# Side-chain swaps in a minibinder against a SpoIIAA-like protein

The starting design was a 90-residue minibinder that laid its second helix against a mostly helical face of the target, a SpoIIAA-like protein from Pontibacter. All structures and binding outcomes described here were computed rather than measured.

Target sequence: MQLLETLYLNDISRIATDRQHGILANTWLRPVEHSEMLETAERISQLLQESNIDKLLLNAMAIGKLLPYTKEWLSTTYYKSLSDLGLKKLARVLPENVFNRLSFEAVVTRAEALGCVNFEVKNFTSDEAALRWLRD

Starting binder: MSVIEQIANKTREYIPEDDEEIRWTVRHKKSDPSIYVVEFRLRKDYDLKNKNKAREFFTILYNIGDEIRDLGNIEIHILYEGSDELIKLR

This is the structural model for those sequences.
């Protein structure tokens, strides 16, 4: 995680930037409820817009299970908002787990079917691999 | 009720045994019987490149997975009927 500058930190998340490469990185620090997910998502979007950053890393290693309506919101609303902001790449960092991969497929395929995703999305098991892909 | 029966019951709630497009099997993994395998076999013409078909399929699998993930050490295998090549998840 070299060269990342912390922009925001609370008990829910740390948001940092790689200024050299135009990357915003959010790390959830614990499991979150729907309202906490929305709060964090809005903050990420505001920082992306203010900084004109188009590459996003979401580290969800600590996030736990998401409620069904939270997953629905991601596929129908949030991914569309990221596309509307001009996002180019989204890297997600998750534990190696088939159920996380199924959840990811369900969200992304739903967003693709609804026409909500105009950015590249990839899943990783480490921040380092994700950053390498985003810097490419 | 065995873990295999519990997984099968949950899977059946989403995909009946007589489904014409998606067949499934629940078994022990031969190389490690402590692992349960849920195998989904798609009819050859089930087009996962079609966005709506992909959405439907992965929504079903996600729902099943959410209900079974705590029942044991589970692997999910997806393949087209007649193929031995597993479909990779993103």
């Amino acid at each position: 995680m070299q060269l990342l500058e912390t922009l925001y930190l609370n008990d829910i998340s740390r948001i940092a930037t790689d200024r050299q490469h135009g990357i915003l990185a959010n790390t959830w620090l614990r499991p979150v409820e729907h309202s906490e997910m929305l709060e964090t998502a809005e903050r990420i979007s505001q920082l992306l817009q203010e900084s004109n950053i188009d590459k996003l890393l979401l580290n969800a290693m600590a996030i736990g299970k998401l409620l069904p309506y939270t997953k629905e919101w991601l596929s129908t609303t949030y991914y569309k908002s990221l596309s509307d902001l001009g996002l180019k790449k989204l890297a997600r960092v998750l534990p190696e787990n088939v159920f996380n991969r199924l959840s990811f497929e369900a969200v992304v395929t739903r967003a693709e079917a609804l026409g909500c995703v105009n950015f590249e999305v990839k899943n990783f098991t480490s921040d380092e691999a994700a950053l390498r892909w985003l810097r490419d | 009720m065995s873990v295999i029966e519990q997984i099968a019951n949950k899977t059946r709630e989403y995909i009946p045994e007589d489904d014409e497009e998606i067949r499934w099997t629940v078994r022990h993994k031969k190389s490690d019987p402590s692992i349960y395998v849920v195998e989904f076999r798609l009819r050859k013409d089930y087009d996962l490149k079609n966005k709506n078909k992909a959405r439907e399929f992965f929504t079903i699998l996600y729902n099943i997975g959410d209900e079974i993930r705590d029942l044991g050490n589970i692997e999910i295998h997806i393949l087209y009927e007649g193929s031995d090549e597993l479909i990779k998840l993103r």

Along binder helix 2, K51, A54, R55 and F58 faced a charged stretch of the target running from E105 to A113. Binder L61 rested on target L102, and Y62 hydrogen-bonded to target K71. Further on, I68 and R69 joined I74 and I76 of strand 3 around target F99. The binder's tail, L89 and R90, lay against the target between R101 and E112.

Each step made one swap in the template, meaning the best design up to that point.

## Step 1: L89Q

In the binder's tail, L89 touched target R101, L102 and E105. For predicted binding, L89Q was severely detrimental. The variant could not be placed reliably on the target, probably because a polar amide substitutes poorly for leucine against L102.

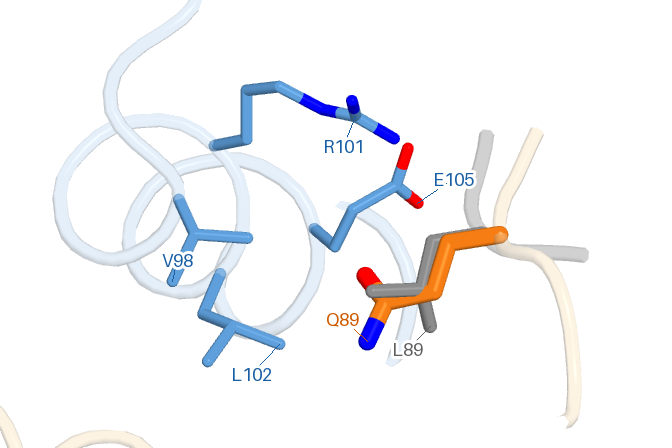
L89Q near target V98, R101, L102 and E105, with the old side chain gray, the new one orange and target residues blue. Each close-up shows one of several predicted models, with close polar atoms joined by dashes; the discussion ignores those that don't recur across predictions.

## Step 2: L61F

Binder L61, which met target L102 from helix 2, was swapped for phenylalanine, and modelled binding dropped sharply. No dependable binding mode emerged. The rigid ring may have been too large for the space between the helices.

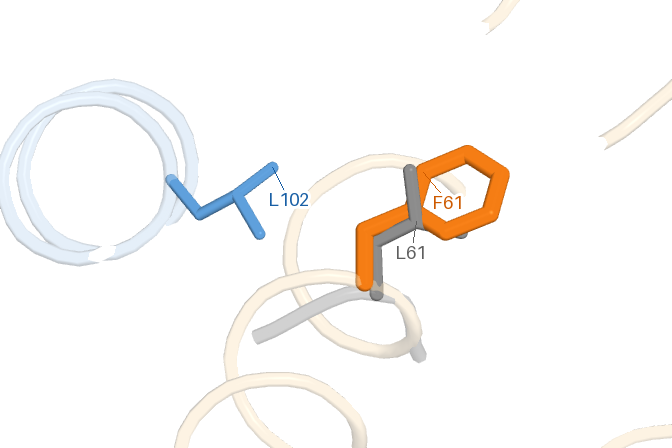
L61F laid onto the template's pose, beside target L102.

## Step 3: R55A

Binder R55 lay against target T109, R110 and A113, with its positive charge close to that of R110. With R55A, the binder was predicted to grip the target far better, and this became the template. Alanine still touched T109 and R110. Relief of charge repulsion likely outweighed the loss of some packing, including that on A113.

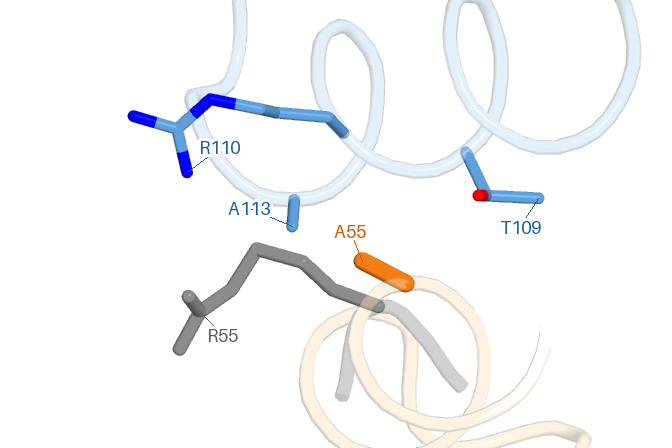
R55A with target T109, R110 and A113.

## Step 4: R69E

In this template, binder R69 leaned on target F99 and hydrogen-bonded to N97. The R69E variant was expected to bind about as well as the template, and arginine stayed. Glutamate lost the hydrogen bond but still reached F99, suggesting that the bond to N97 was dispensable.

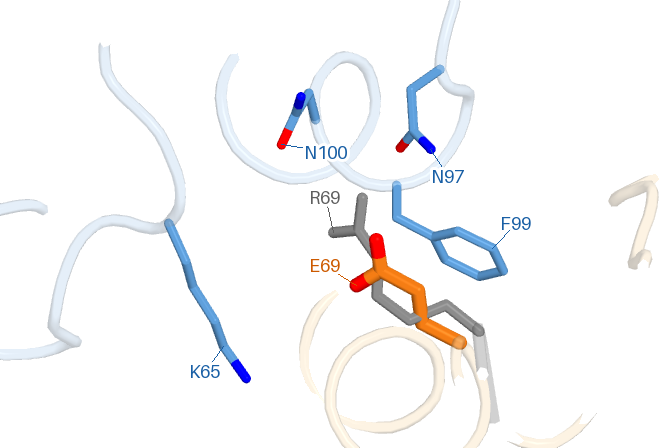
R69E among target K65, N97, F99 and N100.

## Step 5: R69V

Valine next replaced the same arginine, beside target N97 and F99. For this variant, computed binding deteriorated. Like glutamate, valine kept F99 and lost N97, so the contacts do not explain the difference. Its short, β-branched side chain may have suited the helix less well.

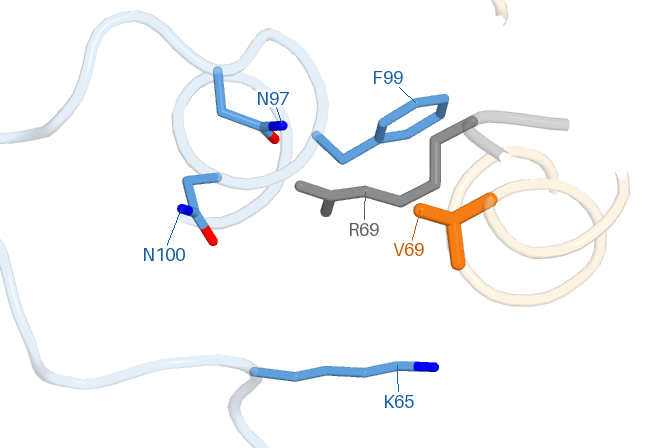
R69V among target K65, N97, F99 and N100.

## Step 6: A55E

The binder was modified at A55, which touched target T109 and R110, by a swap to glutamate. Predicted affinity held steady, and alanine was retained. Glutamate formed a salt bridge with R110 and reached A113, but the cost of stripping water from the charges may have cancelled the benefit.

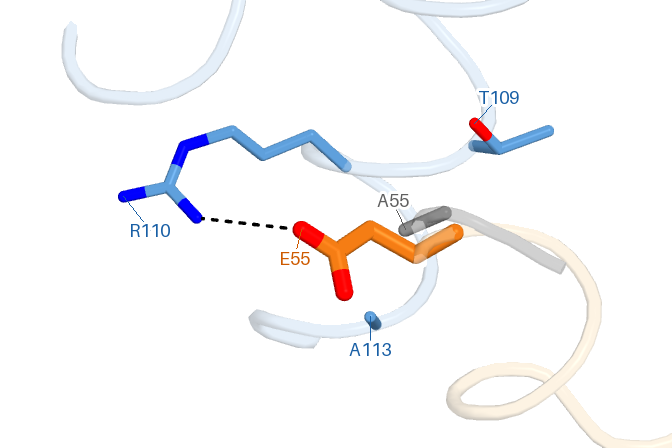
A55E with target T109, R110 and A113.

## Step 7: A54D

Binder A54, on helix 2, only grazed target T109. As far as modelled binding went, A54D was highly detrimental, leaving no well-defined complex. Aspartate is a poor helix former, and its charge may also have been repelled by nearby target E105.

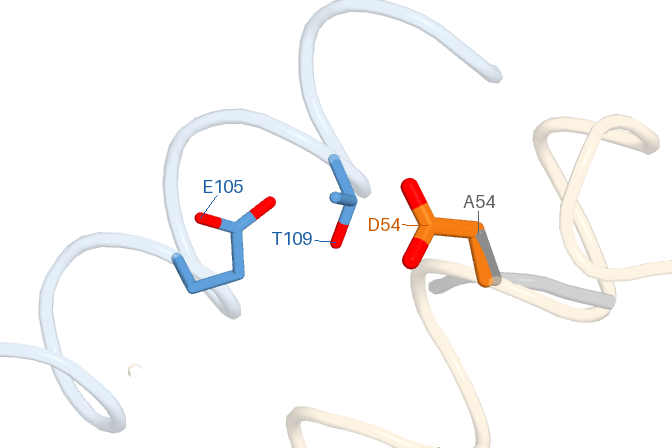
A54D laid onto the template's pose, near target E105 and T109.

## Step 8: R90M

The binder's terminal R90 formed salt bridges with target E105 and E112, touched V108, and made backbone hydrogen bonds with R101 and E105. Methionine was tried, and predicted binding fell. It merely brushed target R92, E105 and N123, suggesting that the positive charge had held the end of the chain in place.

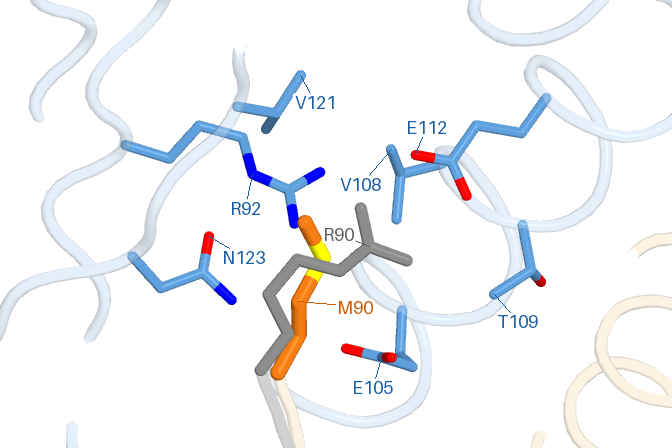
R90M with target R92, E105, V108, E112 and N123.

## Step 9: A55M

Binder A55 still sat against target T109 and R110. With A55M, the binder's computed grip was worse. Methionine added contact with target A113, while binder F58 came off T109. A long side chain with no favorable charge to compensate may have disturbed the neighboring packing.

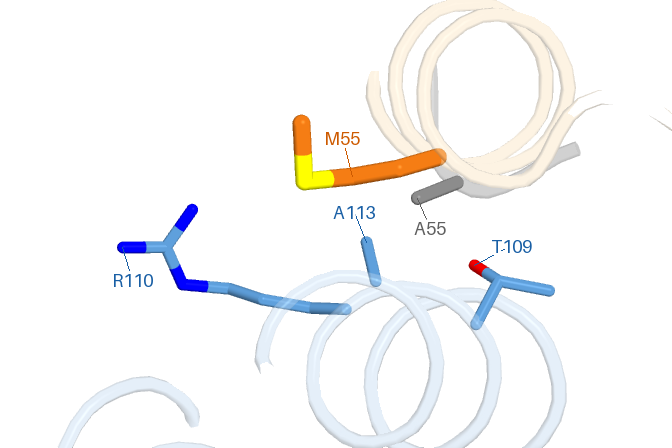
A55M with target T109, R110 and A113.

## Step 10: A54K

Lysine replaced binder A54, with its glancing contact on target T109. The variant was predicted to bind more avidly than the template and took its place, carrying R55A along.

K54 settled against T109, and contacts shifted along the helix. Binder F58 traded target T109 for L102, and Y62 gained target P68 and A106, while K51 lost target E112 and A55 lost target R110. Longer reach and a positive charge near target E105 plausibly helped, which would also fit the aspartate result.

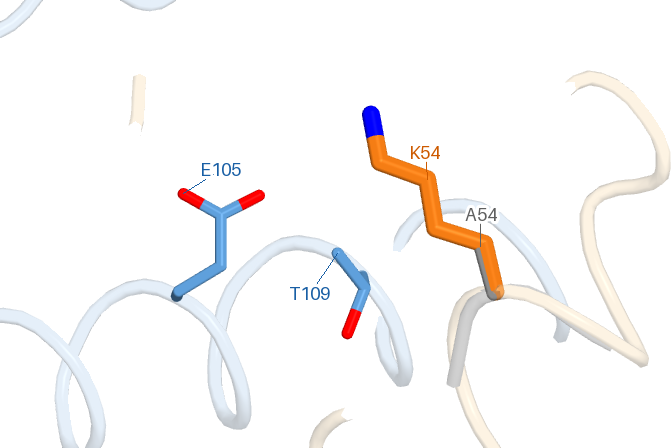
A54K near target E105 and T109.

## Step 11: R69I

Binder R69 now touched target K65 and F99 and hydrogen-bonded to N100. For R69I, predicted binding deteriorated badly, and the binder's placement became uncertain. Isoleucine's side chain cannot make that hydrogen bond and, like valine's, is β-branched. Either feature could have contributed.

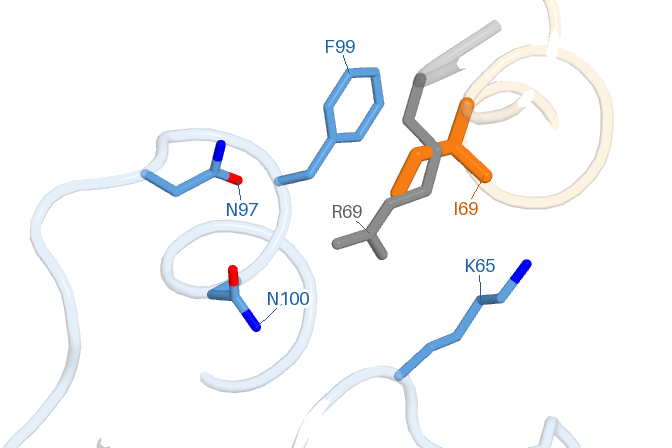
R69I among target K65, N97, F99 and N100.

## Step 12: D66S

On helix 2, binder D66 formed a salt bridge with K65 in a target loop. When it was swapped for serine, modelled affinity fell steeply. Serine found no lasting partner, binder R69 left K65, and Y62 exchanged its hydrogen bond to the backbone of target L66 for one to K71. The aspartate had probably helped hold the helix against this loop.

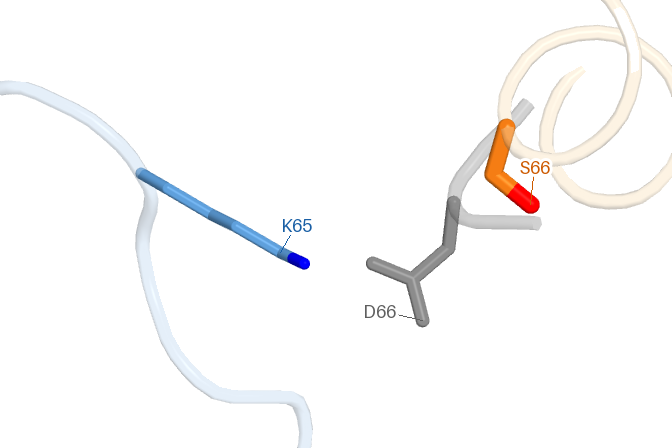
D66S beside target K65.

## Step 13: R69E in the A54K template

Glutamate again replaced binder R69, whose target partners this time were K65, F99 and N100. The swap was strongly detrimental to predicted binding. E69 kept F99 and even formed a salt bridge with K65, but binder Y62 lost its hold on target L66 and P68.

The contacts do not fully explain the size of the loss. Arginine may have mattered more once it engaged N100, which would account for the same swap being neutral in step 4.

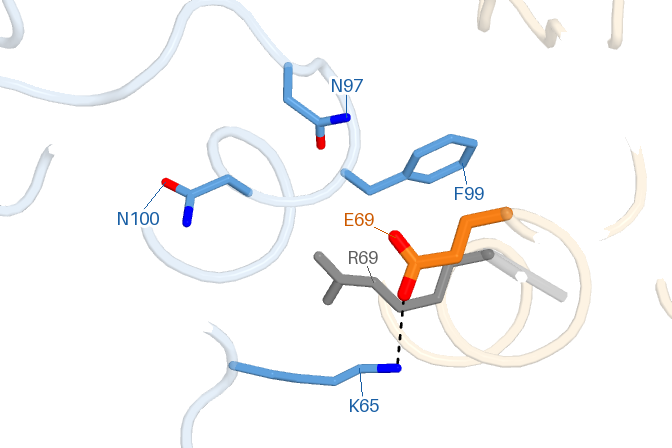
R69E with target K65, N97, F99 and N100.

## Step 14: K51N

Binder K51 rested on target A113 at one end of the interface. Asparagine was tried, and computed binding dropped. The A113 contact survived, but binder F58, Y62 and R69 lost target A106, P68 and K65, respectively. Lysine's length, or its charge near target E112, may have helped seat the helix.

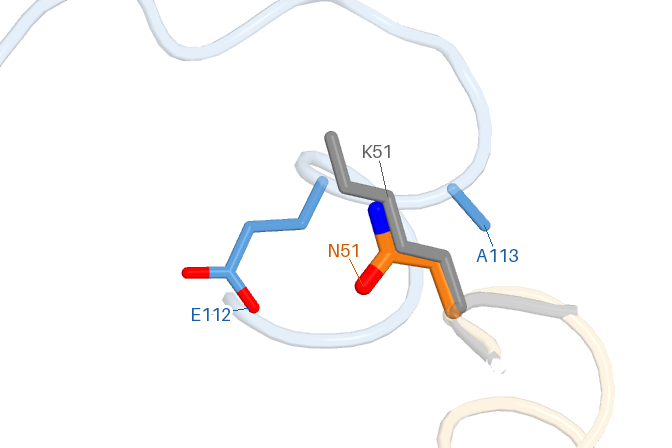
K51N near target E112 and A113.

## Step 15: F58Y

The ring of binder F58 lay across target L102, E105 and A106. With F58Y, the predicted grip was about the same, and phenylalanine stayed. Tyrosine kept L102 and E105 but not A106. The ring apparently did the work, with the hydroxyl adding little.

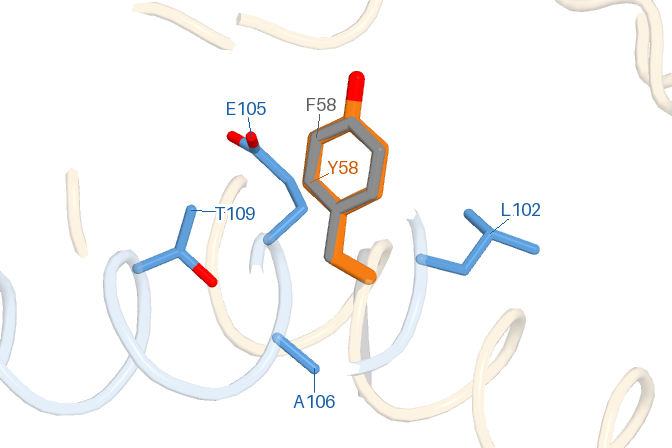
F58Y with target L102, E105, A106 and T109.

## Step 16: L61I

Binder L61, still against target L102, was swapped for its isomer. The L61I variant was expected to bind less avidly than the template. Isoleucine kept L102, but its neighbors rearranged, with F58 losing target A106 and Y62 losing target L66 and P68. Together with L61F, this suggested a site sensitive to shape as well as hydrophobicity.

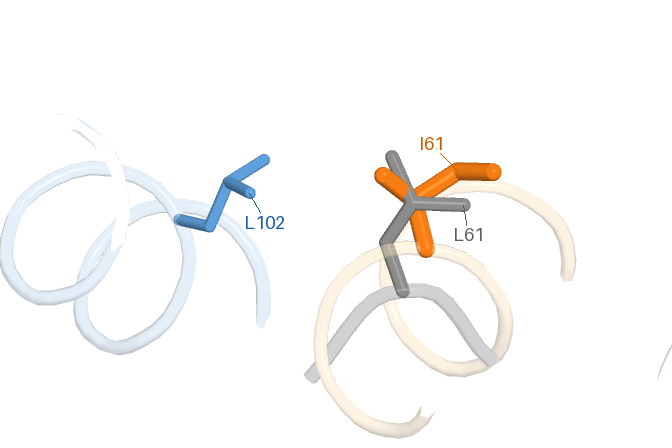
L61I beside target L102.

## Step 17: Y62D

From helix 2, binder Y62 hydrogen-bonded to the backbone of target L66 and touched P68, K71, S103 and A106. For Y62D, predicted binding improved, and the swap was kept.

Aspartate gave up L66 and P68 but made a salt bridge with K71 and a hydrogen bond to S103. Binder K54 also gained a salt bridge with target E105, while D66 replaced its salt bridge to target K65 with packing and a backbone hydrogen bond. Better charge pairing likely more than paid for the missing ring.

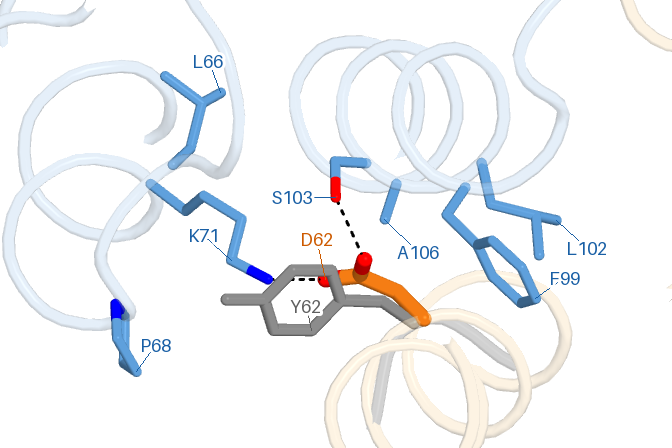
Y62D with target L66, P68, K71, S103 and A106.

## The resulting design

The best design combined A54K, R55A and Y62D. It was predicted to bind far better than the start, with a confidently modelled interface.

Final binder: MSVIEQIANKTREYIPEDDEEIRWTVRHKKSDPSIYVVEFRLRKDYDLKNKNKKAEFFTILDNIGDEIRDLGNIEIHILYEGSDELIKLR

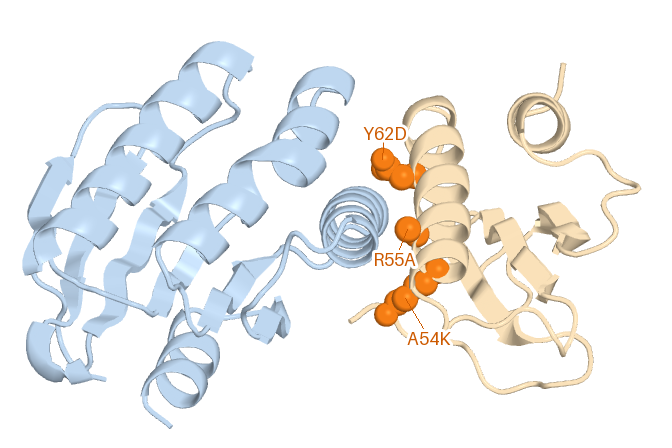
The whole final complex, with the target pale blue, the binder pale orange and the side chains changed by A54K, R55A and Y62D as orange spheres.

## What this target wants from a binder

The predictions favor a closely fitted hydrophobic center. Target L102 takes an aromatic ring from binder position 58 and leucines from 61 and 89. Target F99 is covered by binder I68, I74 and I76, which were never varied, and by position 69, where arginine is the safest choice.

Around that center, they favor complementary charges. Aspartates at binder 62 and 66 suit target K71 and K65, while K54 and R90 suit the acidic patch of target E105 and E112. Lysine is preferred to asparagine at 51. Position 55, facing target R110, accepts alanine or glutamate.

They argue against arginine or methionine at binder 55, aspartate at 54, phenylalanine or isoleucine at 61, and glutamine at 89. They also disfavor removing the charge at 66 or 90 and placing β-branched residues at 69. Glutamate at 69 was tolerated in one template and costly in the next, so a neutral swap needs checking again whenever the rest of the interface changes.